# Editing a nanobody against an archaeal PRC-barrel protein

The target is a PRC-barrel domain-containing protein from a Hadesarchaea archaeon.

Target sequence: MLMKQLQGMKVITDRGLEVGRVEDLLVDETSGKIVSVCVKPVSGETFRNLPRDKGQLLLPYTSVLAVREFMIVSERVLTILEMKSRSPLAPPSPAPAQPAAPQGPPPGSVS

Starting nanobody, numbered sequentially along the chain: DVQLQASGGGSVQAGGSLRLSCVASQNINDYWPVGWYRQVPGSQRERVALIWLDTTVYAGSVEGRFTISRDNAKNSIYLQMNNLKPEDSAVYYCRASNSGEYWGQGTQVTVSS

In silico complex, binder last:
């Protein structure tokens, strides 16, 4: 089955970010269509707001751009999906992407 | 935290229909996978149906007989089960997930010959 050919394959984004390794595929058994790639992420912070199934990161199959030596996924698609997948009570944004505080806030020595 | 309440199970003769409902305690984000799973005593829990994004997924064993749907206005997930067979007898659990997993308490479906 296709899963044996893909299991353990490294997943990277089209901008070079390492995502993890293929663990499983979610397949619609009635159509045989691949719906999602289940990825063991390199860390718990890798696309942390994307949905997980049994600890594995769910990537929509439509985000896959190419499968060669590595599986290449669209970083833009995944970043947008991650933003849309946030809970209203989701954790704060990752520190490196935190927006700067307004510089000239009025009594803004408060942080 | 999301709490899920499943209902709609019961006893029915083969060929009959049931509609399962699952109500979430707060809004389920449209981008979270939602689904129904079932378990027979002594067996592993199996995925019956899933909605994620614009895609639905069904187990082969329910081919053409079950339909999963969601109503975001009511924070609800449904499973329409038609042409039920004795093999469909199980406890049915709804599930929603984001970075974590949330399960309903289960609802029993019993199909007699």
């Amino acid at each position: 089955m296709l899963m044996k050919q893909l299991q353990g394959m490294k997943v990277i984004t089209d901008r070079g970010l390492e995502v993890g390794r293929v663990e499983d595929l979610l397949v619609d058994e009635t159509s045989g269509k691949i719906v999602s790639v289940c990825v063991k992420p390199v860390s718990g912070e890798t696309f942390r707001n994307l949905p997980r199934d049994k600890g594995q990161l769910l990537l929509p199959y439509t985000s896959v751009l190419a499968v060669r030596e590595f599986m290449i996924v669209s970083e833009r698609v995944l970043t947008i999906l991650e933003m849309k997948s946030r809970s209203p009570l989701a954790p704060p944004s990752p520190a490196p992407a935190q927006p700067a505080a307004p510089q000239g806030p009025p009594p803004g020595s408060v942080s | 935290d999301v709490q899920l309440q499943a209902s709609g199970g019961g006893s029915v003769q083969a060929g009959g229909s049931l509609r399962l409902s699952c109500v979430a305690s707060q809004n389920i984000n449209d981008y979270w996978p939602v689904g129904w799973y079932r378990q027979v005593p002594g067996s592993q829990r199996e995925r019956v149906a899933l909605i994620w994004l614009d895609t639905t997924v069904y187990a082969g064993s329910v081919e053409g007989r079950f339909t999963i749907s969601r109503d975001n206005a009511k924070n609800s997930i449904y499973l329409q089960m038609n042409n039920l067979k004795p093999e469909d007898s199980a406890v049915y659990y709804c599930r929603a997930s984001n970075s974590g997993e949330y399960w309903g308490q289960g609802t029993q479906v019993t199909v007699s010959s």

All structures and binding outcomes here are computed, not measured.

## N29->D/N98->D

The N29->D/N98->D variant's affinity probably sinks far below that of the reference, the best design so far. N29 in CDR1 hydrogen-bonds to the backbone of target K84 and R86, while N98 in CDR3 pairs backbone to backbone with target R52. The mutant has no reliable pose. Aspartate adds charge and lacks a side-chain hydrogen-bond donor, which could matter at either site.

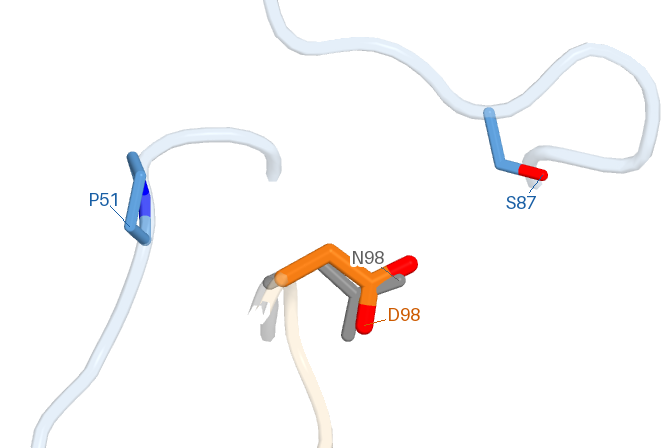
N98->D overlaid on the reference pose near target P51 and S87, with the old side chain gray, the new one orange and target residues blue. Here and below, any dashes link polar atoms that lie close in one sampled model; only those that persist from model to model count as bonds in the text.

## Y31->R/L53->D

My read on Y31->R/L53->D is a large predicted loss in affinity. In the reference, Y31 in CDR1 rests against target helix residues L81 and K84, and L53 in CDR2 against target P60. No dependable pose emerges, plausibly because charged groups suit these largely nonpolar contacts poorly.

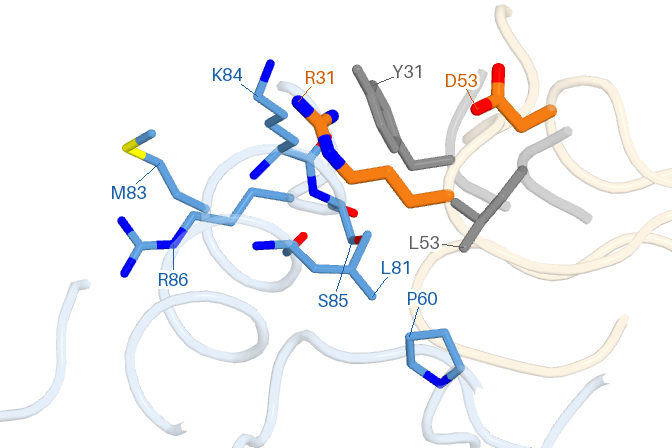
Y31->R/L53->D overlaid on the reference pose near target P60, L81 and K84.

## Y31->L/Y58->F

Y31->L/Y58->F is predicted to leave the nanobody a much weaker binder. Y58 in CDR2 only grazes target D28, E29 and T30, whereas Y31 sits against the helix. The mutant's placement is uncertain. Hydrophobicity alone may be insufficient at 31, though the lost hydroxyl at 58 could also contribute.

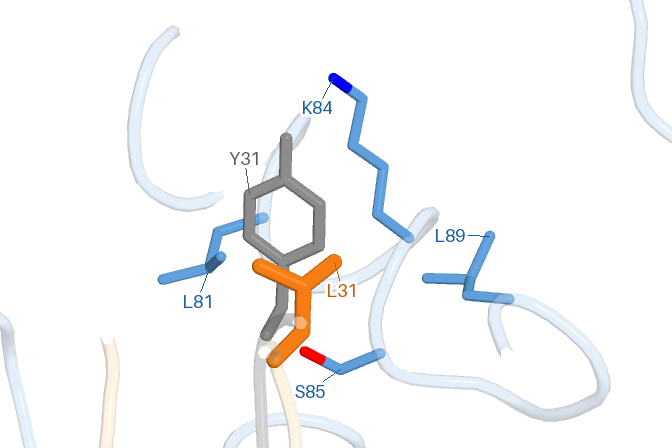
Y31->L beside target L81, K84 and S85.

## R95->S/G100->Y

The affinity of R95->S/G100->Y probably rises above the reference. In CDR3, serine gives up R95's salt bridge to target D53, while tyrosine reaches target P92, where glycine made no lasting contact. The pose shifts: binder E101 now leans on target R52, and binder E63 hydrogen-bonds to target T30 but nears the like-charged D28.

Aromatic rings pack well on proline, but either edit could explain the gain. Both carry forward into the new reference.

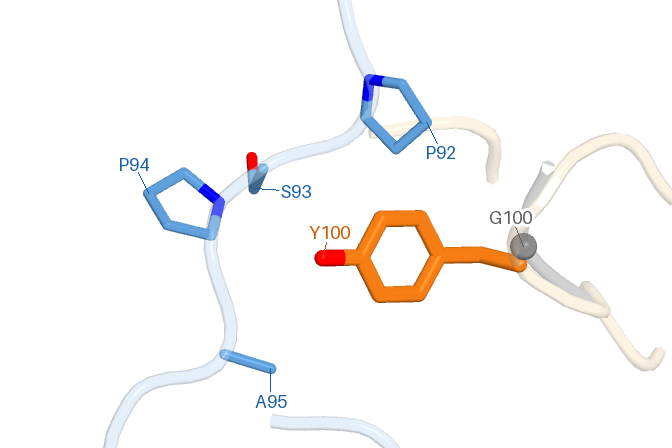
G100->Y near target P92, S93 and P94, with the old binder overlaid on the new pose.

## Y31->F/E101->D

Y31->F/E101->D probably brings a large loss in affinity. Phenylalanine lacks the hydroxyl that likely makes Y31's current hydrogen bond to target K84. E101 in CDR3 lies along target R52, D53 and K54 and hydrogen-bonds to the backbone of K54 and G55, which a shorter aspartate may not reach. These modest chemical changes leave no trustworthy pose.

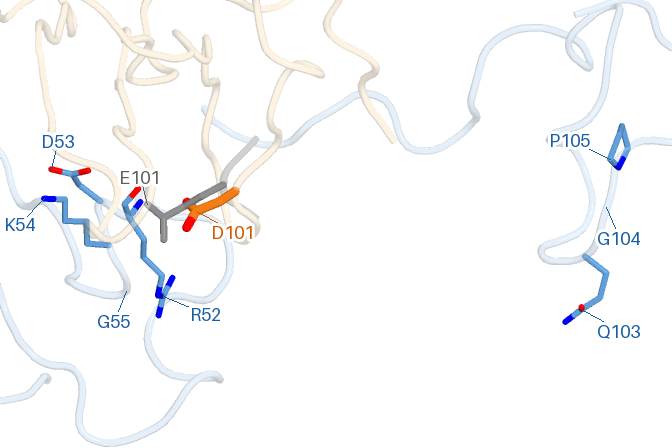
E101->D beside target R52, D53, K54 and G55.

## V57->I/S99->L

V57->I/S99->L is expected to make a far weaker binder. In CDR2, isoleucine keeps valine's contact with target L26 and adds V35. In CDR3, leucine settles against target R48, which serine only brushed. However, binder R47 leaves target L26 and binder L53 leaves target P60. The added bulk may win local contacts at the expense of the wider fit.

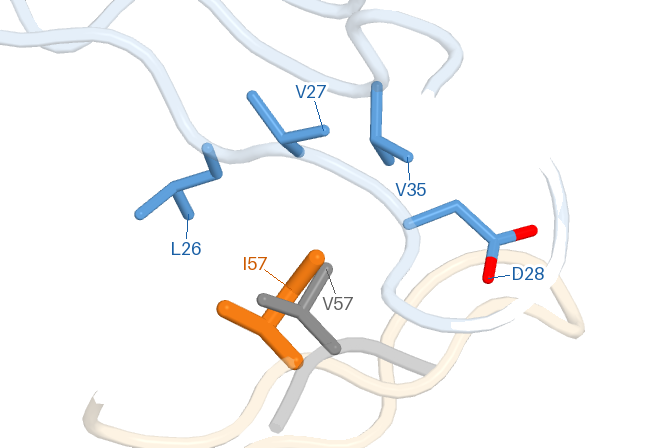
V57->I beside target L26, D28 and V35.

## W32->F/N98->Q/Y100->F

The W32->F/N98->Q/Y100->F variant's affinity probably falls well below the reference. W32 in CDR1 lies against target S85 and S87 and hydrogen-bonds to the S85 backbone, and phenylalanine lacks its ring NH. The other edits lengthen N98, which pairs with the target R52 backbone, and remove Y100's hydroxyl near target P92. With no convincing pose, the cause remains open.

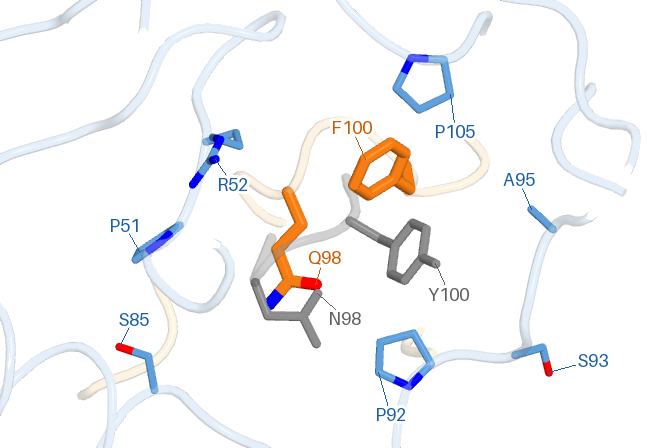
N98->Q/Y100->F overlaid on the reference pose near target R52, S85 and P92.

## P33->S/T55->D/T56->I

For P33->S/T55->D/T56->I, my read is a probable gain in affinity. Serine in CDR1 keeps proline's contact with target P51 but releases L58. In CDR2, aspartate touches target V35 as threonine did, and isoleucine skims target D28, where T56 had no stable contact.

Elsewhere, binder Y31 gains target S85, Y37 gains target D53 and S97 gains target P51, while N98 loses its backbone bond to target R52. A small, flexible serine may let the loops settle better, although no edit is tested alone. All three join the reference.

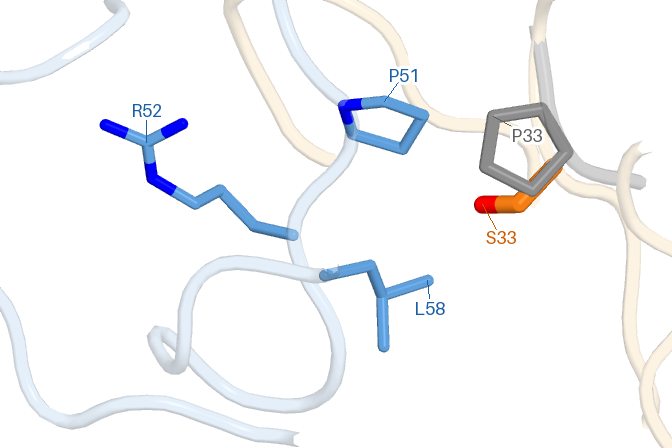
P33->S beside target P51, R52 and L58.

## L53->G/D55->F/Y100->I

L53->G/D55->F/Y100->I leaves a much weaker binder in the prediction. Glycine surrenders L53's packing against target P60 and L81. Phenylalanine at 55 still meets target V35, and isoleucine loses Y100's now faint touch on target S93 and P94. The pose moves, and binder Y31 also leaves target L81. Removing leucine's hydrophobic bridge is a plausible cause.

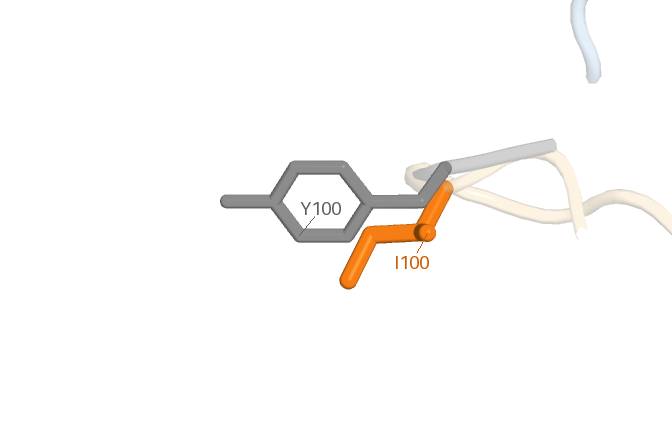
Y100->I with the old binder overlaid on the new pose and no target residue close enough to draw.

## S33->P/D55->G

The affinity of S33->P/D55->G probably drops below the reference. Proline keeps target P51 and regains L58, while glycine retains little of D55's contact with target V35. In the shifted pose, binder V57 picks up V35, but Y31 loses target S85 and L53 loses target P60 and L81. This fits a preference for serine at 33, though the missing side chain at 55 may also matter.

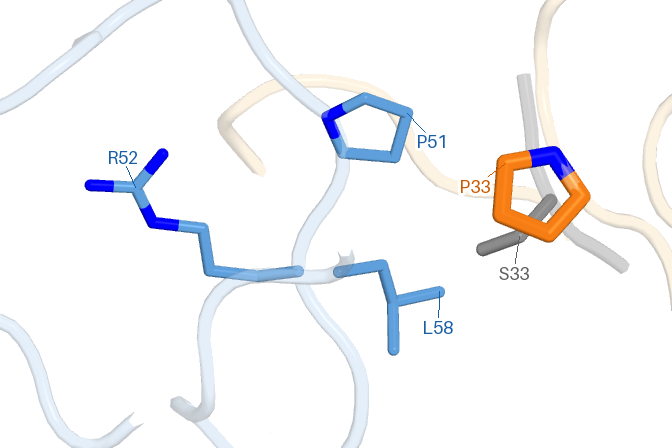
S33->P beside target P51, R52 and L58.

## S97->R/S99->K/Y102->W

I read S97->R/S99->K/Y102->W as a probable steep loss in affinity. Within CDR3, S97 nestles against target P51 and hydrogen-bonds to the R52 backbone, S99 touches target N49, and Y102 has no persistent partner. The mutant cannot be placed reliably. Long, positive side chains may crowd this target loop and be repelled by its arginines.

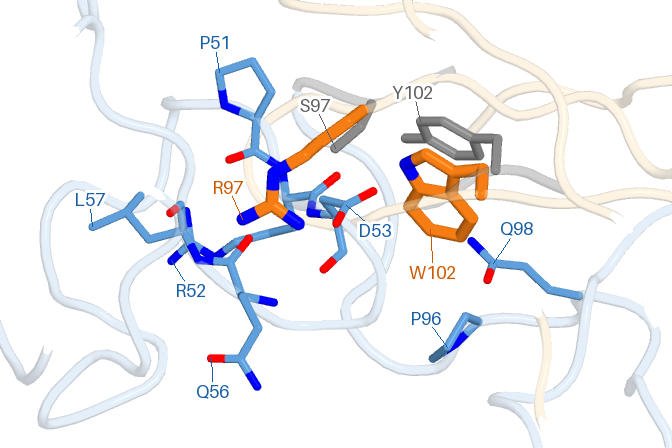
S97->R/Y102->W overlaid on the reference pose near target P51, R52 and D53.

## L50->F/D55->K

L50->F/D55->K is predicted to leave an about equally good binder. Phenylalanine in CDR2 firms up leucine's marginal contact with target L26 and L58, and lysine touches target V35 as aspartate did. The pose shifts, and binder W32 stops packing against target S85, perhaps offsetting the new packing. Charge at 55 seems to matter little. Neither edit is kept.

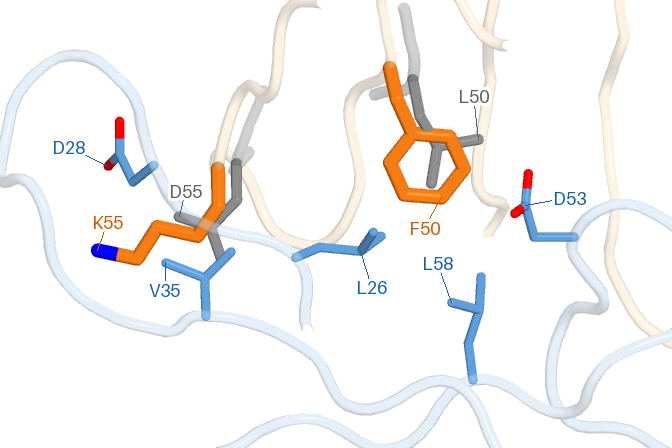
L50->F/D55->K near target L26, V35 and L58.

## S33->R/S99->D

The S33->R/S99->D variant's affinity probably ends up far below the reference. The binder's serines touch target P51 and N49, respectively, and replacing them with charged residues yields no credible pose. Arginine may be too large beside P51, while aspartate may be costly to shield from water.

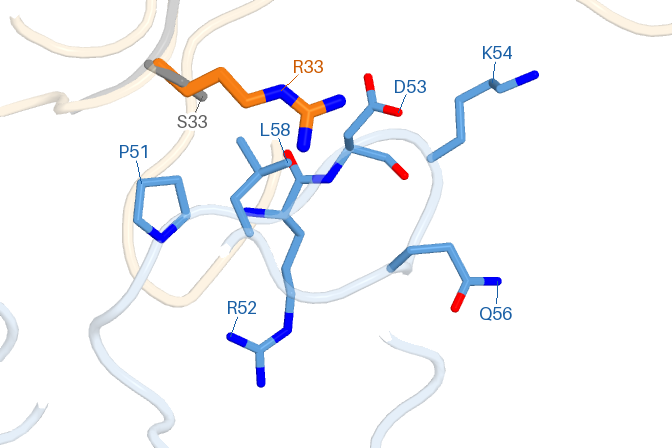
S33->R overlaid on the reference pose near target P51, R52 and L58.

## I56->A/Y100->R

My read on I56->A/Y100->R is probably no real difference in affinity. Alanine skims target D28 just as isoleucine did, and arginine drops Y100's light contact with target S93 and P94. As the pose adjusts, binder L50 gains target L58, while R47 stops packing on target L26 and E101 on target D53. Both edited sites now appear peripheral, and the reference stays.

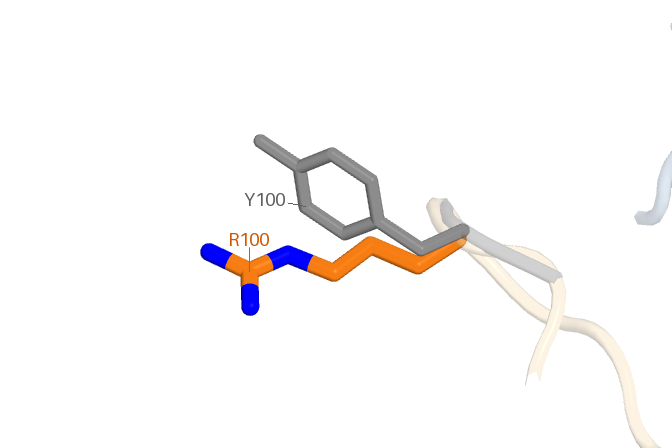
Y100->R with the old binder overlaid on the new pose and no target residue near enough to show.

## N29->D/S33->M/Y102->V

N29->D/S33->M/Y102->V is expected to leave the nanobody much weaker at binding. Y102 has no lasting contact to lose, but N29 hydrogen-bonds to the target K84 backbone and S33 adjoins target P51. No pose is well supported. The missing amide and the bulkier methionine are both suspects, consistent with earlier mutants at these positions.

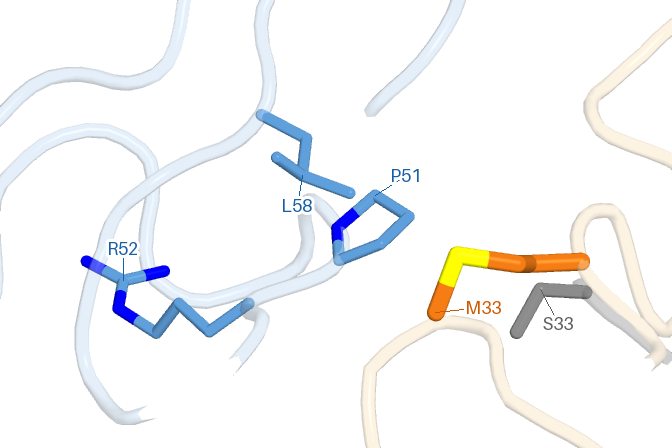
S33->M beside target P51, R52 and L58.

## V57->S/Y58->G/Y100->L

The affinity of V57->S/Y58->G/Y100->L probably lands far below the reference. V57 lies against target L26, whereas Y58 only brushes target E29, and Y100 target S93 and P94. The mutant's pose is unresolved. Serine offers less nonpolar surface to L26, and glycine may loosen the binder's own strand.

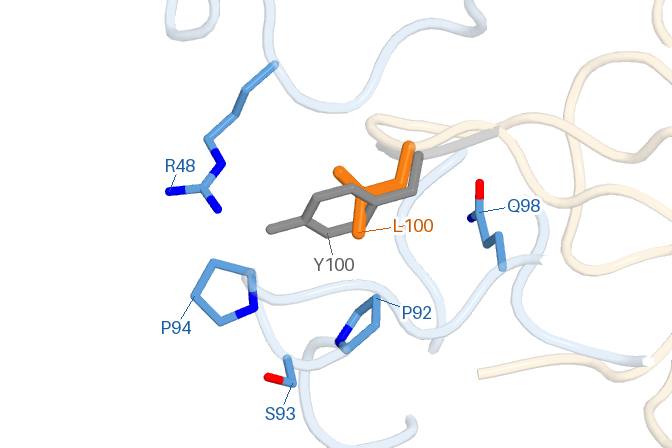
Y100->L overlaid on the reference pose near target P92, S93 and P94.

## N98->M/Y100->M

N98->M/Y100->M probably means a large loss in affinity. Methionine at 98 turns loose contacts into packing against target N49 and S85, while methionine at 100 loses touch with the target. The pose shifts, and binder R45 gains target P105, but W32, Y37 and R47 lose their packing on target S85, D53 and L26, respectively. New contacts again seem to displace established ones.

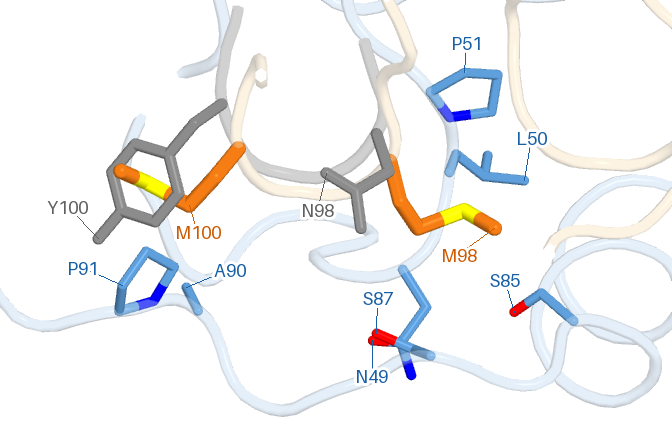
N98->M/Y100->M near target N49, S85 and P91.

## The resulting design

The best design carries P33->S/T55->D/T56->I/R95->S/G100->Y. It has a confidently modelled interface and is predicted to bind far better than the starting nanobody.

Final sequence: DVQLQASGGGSVQAGGSLRLSCVASQNINDYWSVGWYRQVPGSQRERVALIWLDDIVYAGSVEGRFTISRDNAKNSIYLQMNNLKPEDSAVYYCSASNSYEYWGQGTQVTVSS

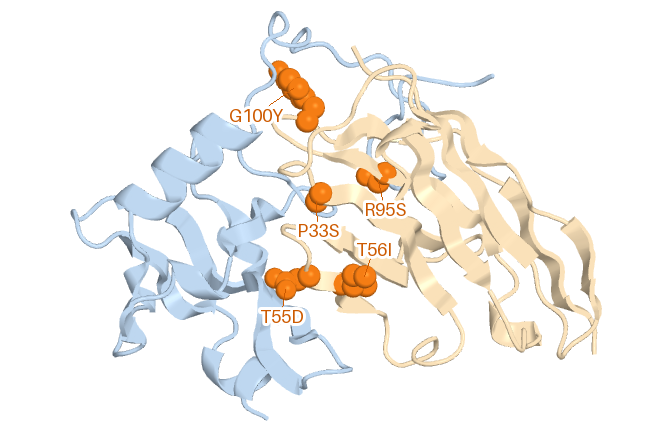
The final complex, with the target pale blue, the binder pale orange and side chains that differ from the start as orange spheres.

## What this target wants

The predictions favor large aromatic and hydrophobic side chains at the core: binder Y31 and W32 along target L81 to S87, W52 across target S36, P51 and L58 to P60, and L53 between target P60 and L81. Binder V57 covers target L26, and N29 supplies an amide to the target K84 backbone. W52 is never edited, so its role rests on contacts alone.

Around target N49 to G55, they favor small serines at binder 33, 97 and 99, and a full-length glutamate at 101 for backbone hydrogen bonds. The unedited framework helps too: binder Y37 hydrogen-bonds to target D53, R47 forms a salt bridge with it, and R45 and W103 meet target K54.

Binder 55 appears to accept either charge, and 56 and 100 allow some variety. The predictions discourage enlarging the serines, replacing N29, Y31 or N98, and stripping hydrophobic surface from 53 or 57. Because every mutant combines edits, these preferences are inferences rather than isolated effects.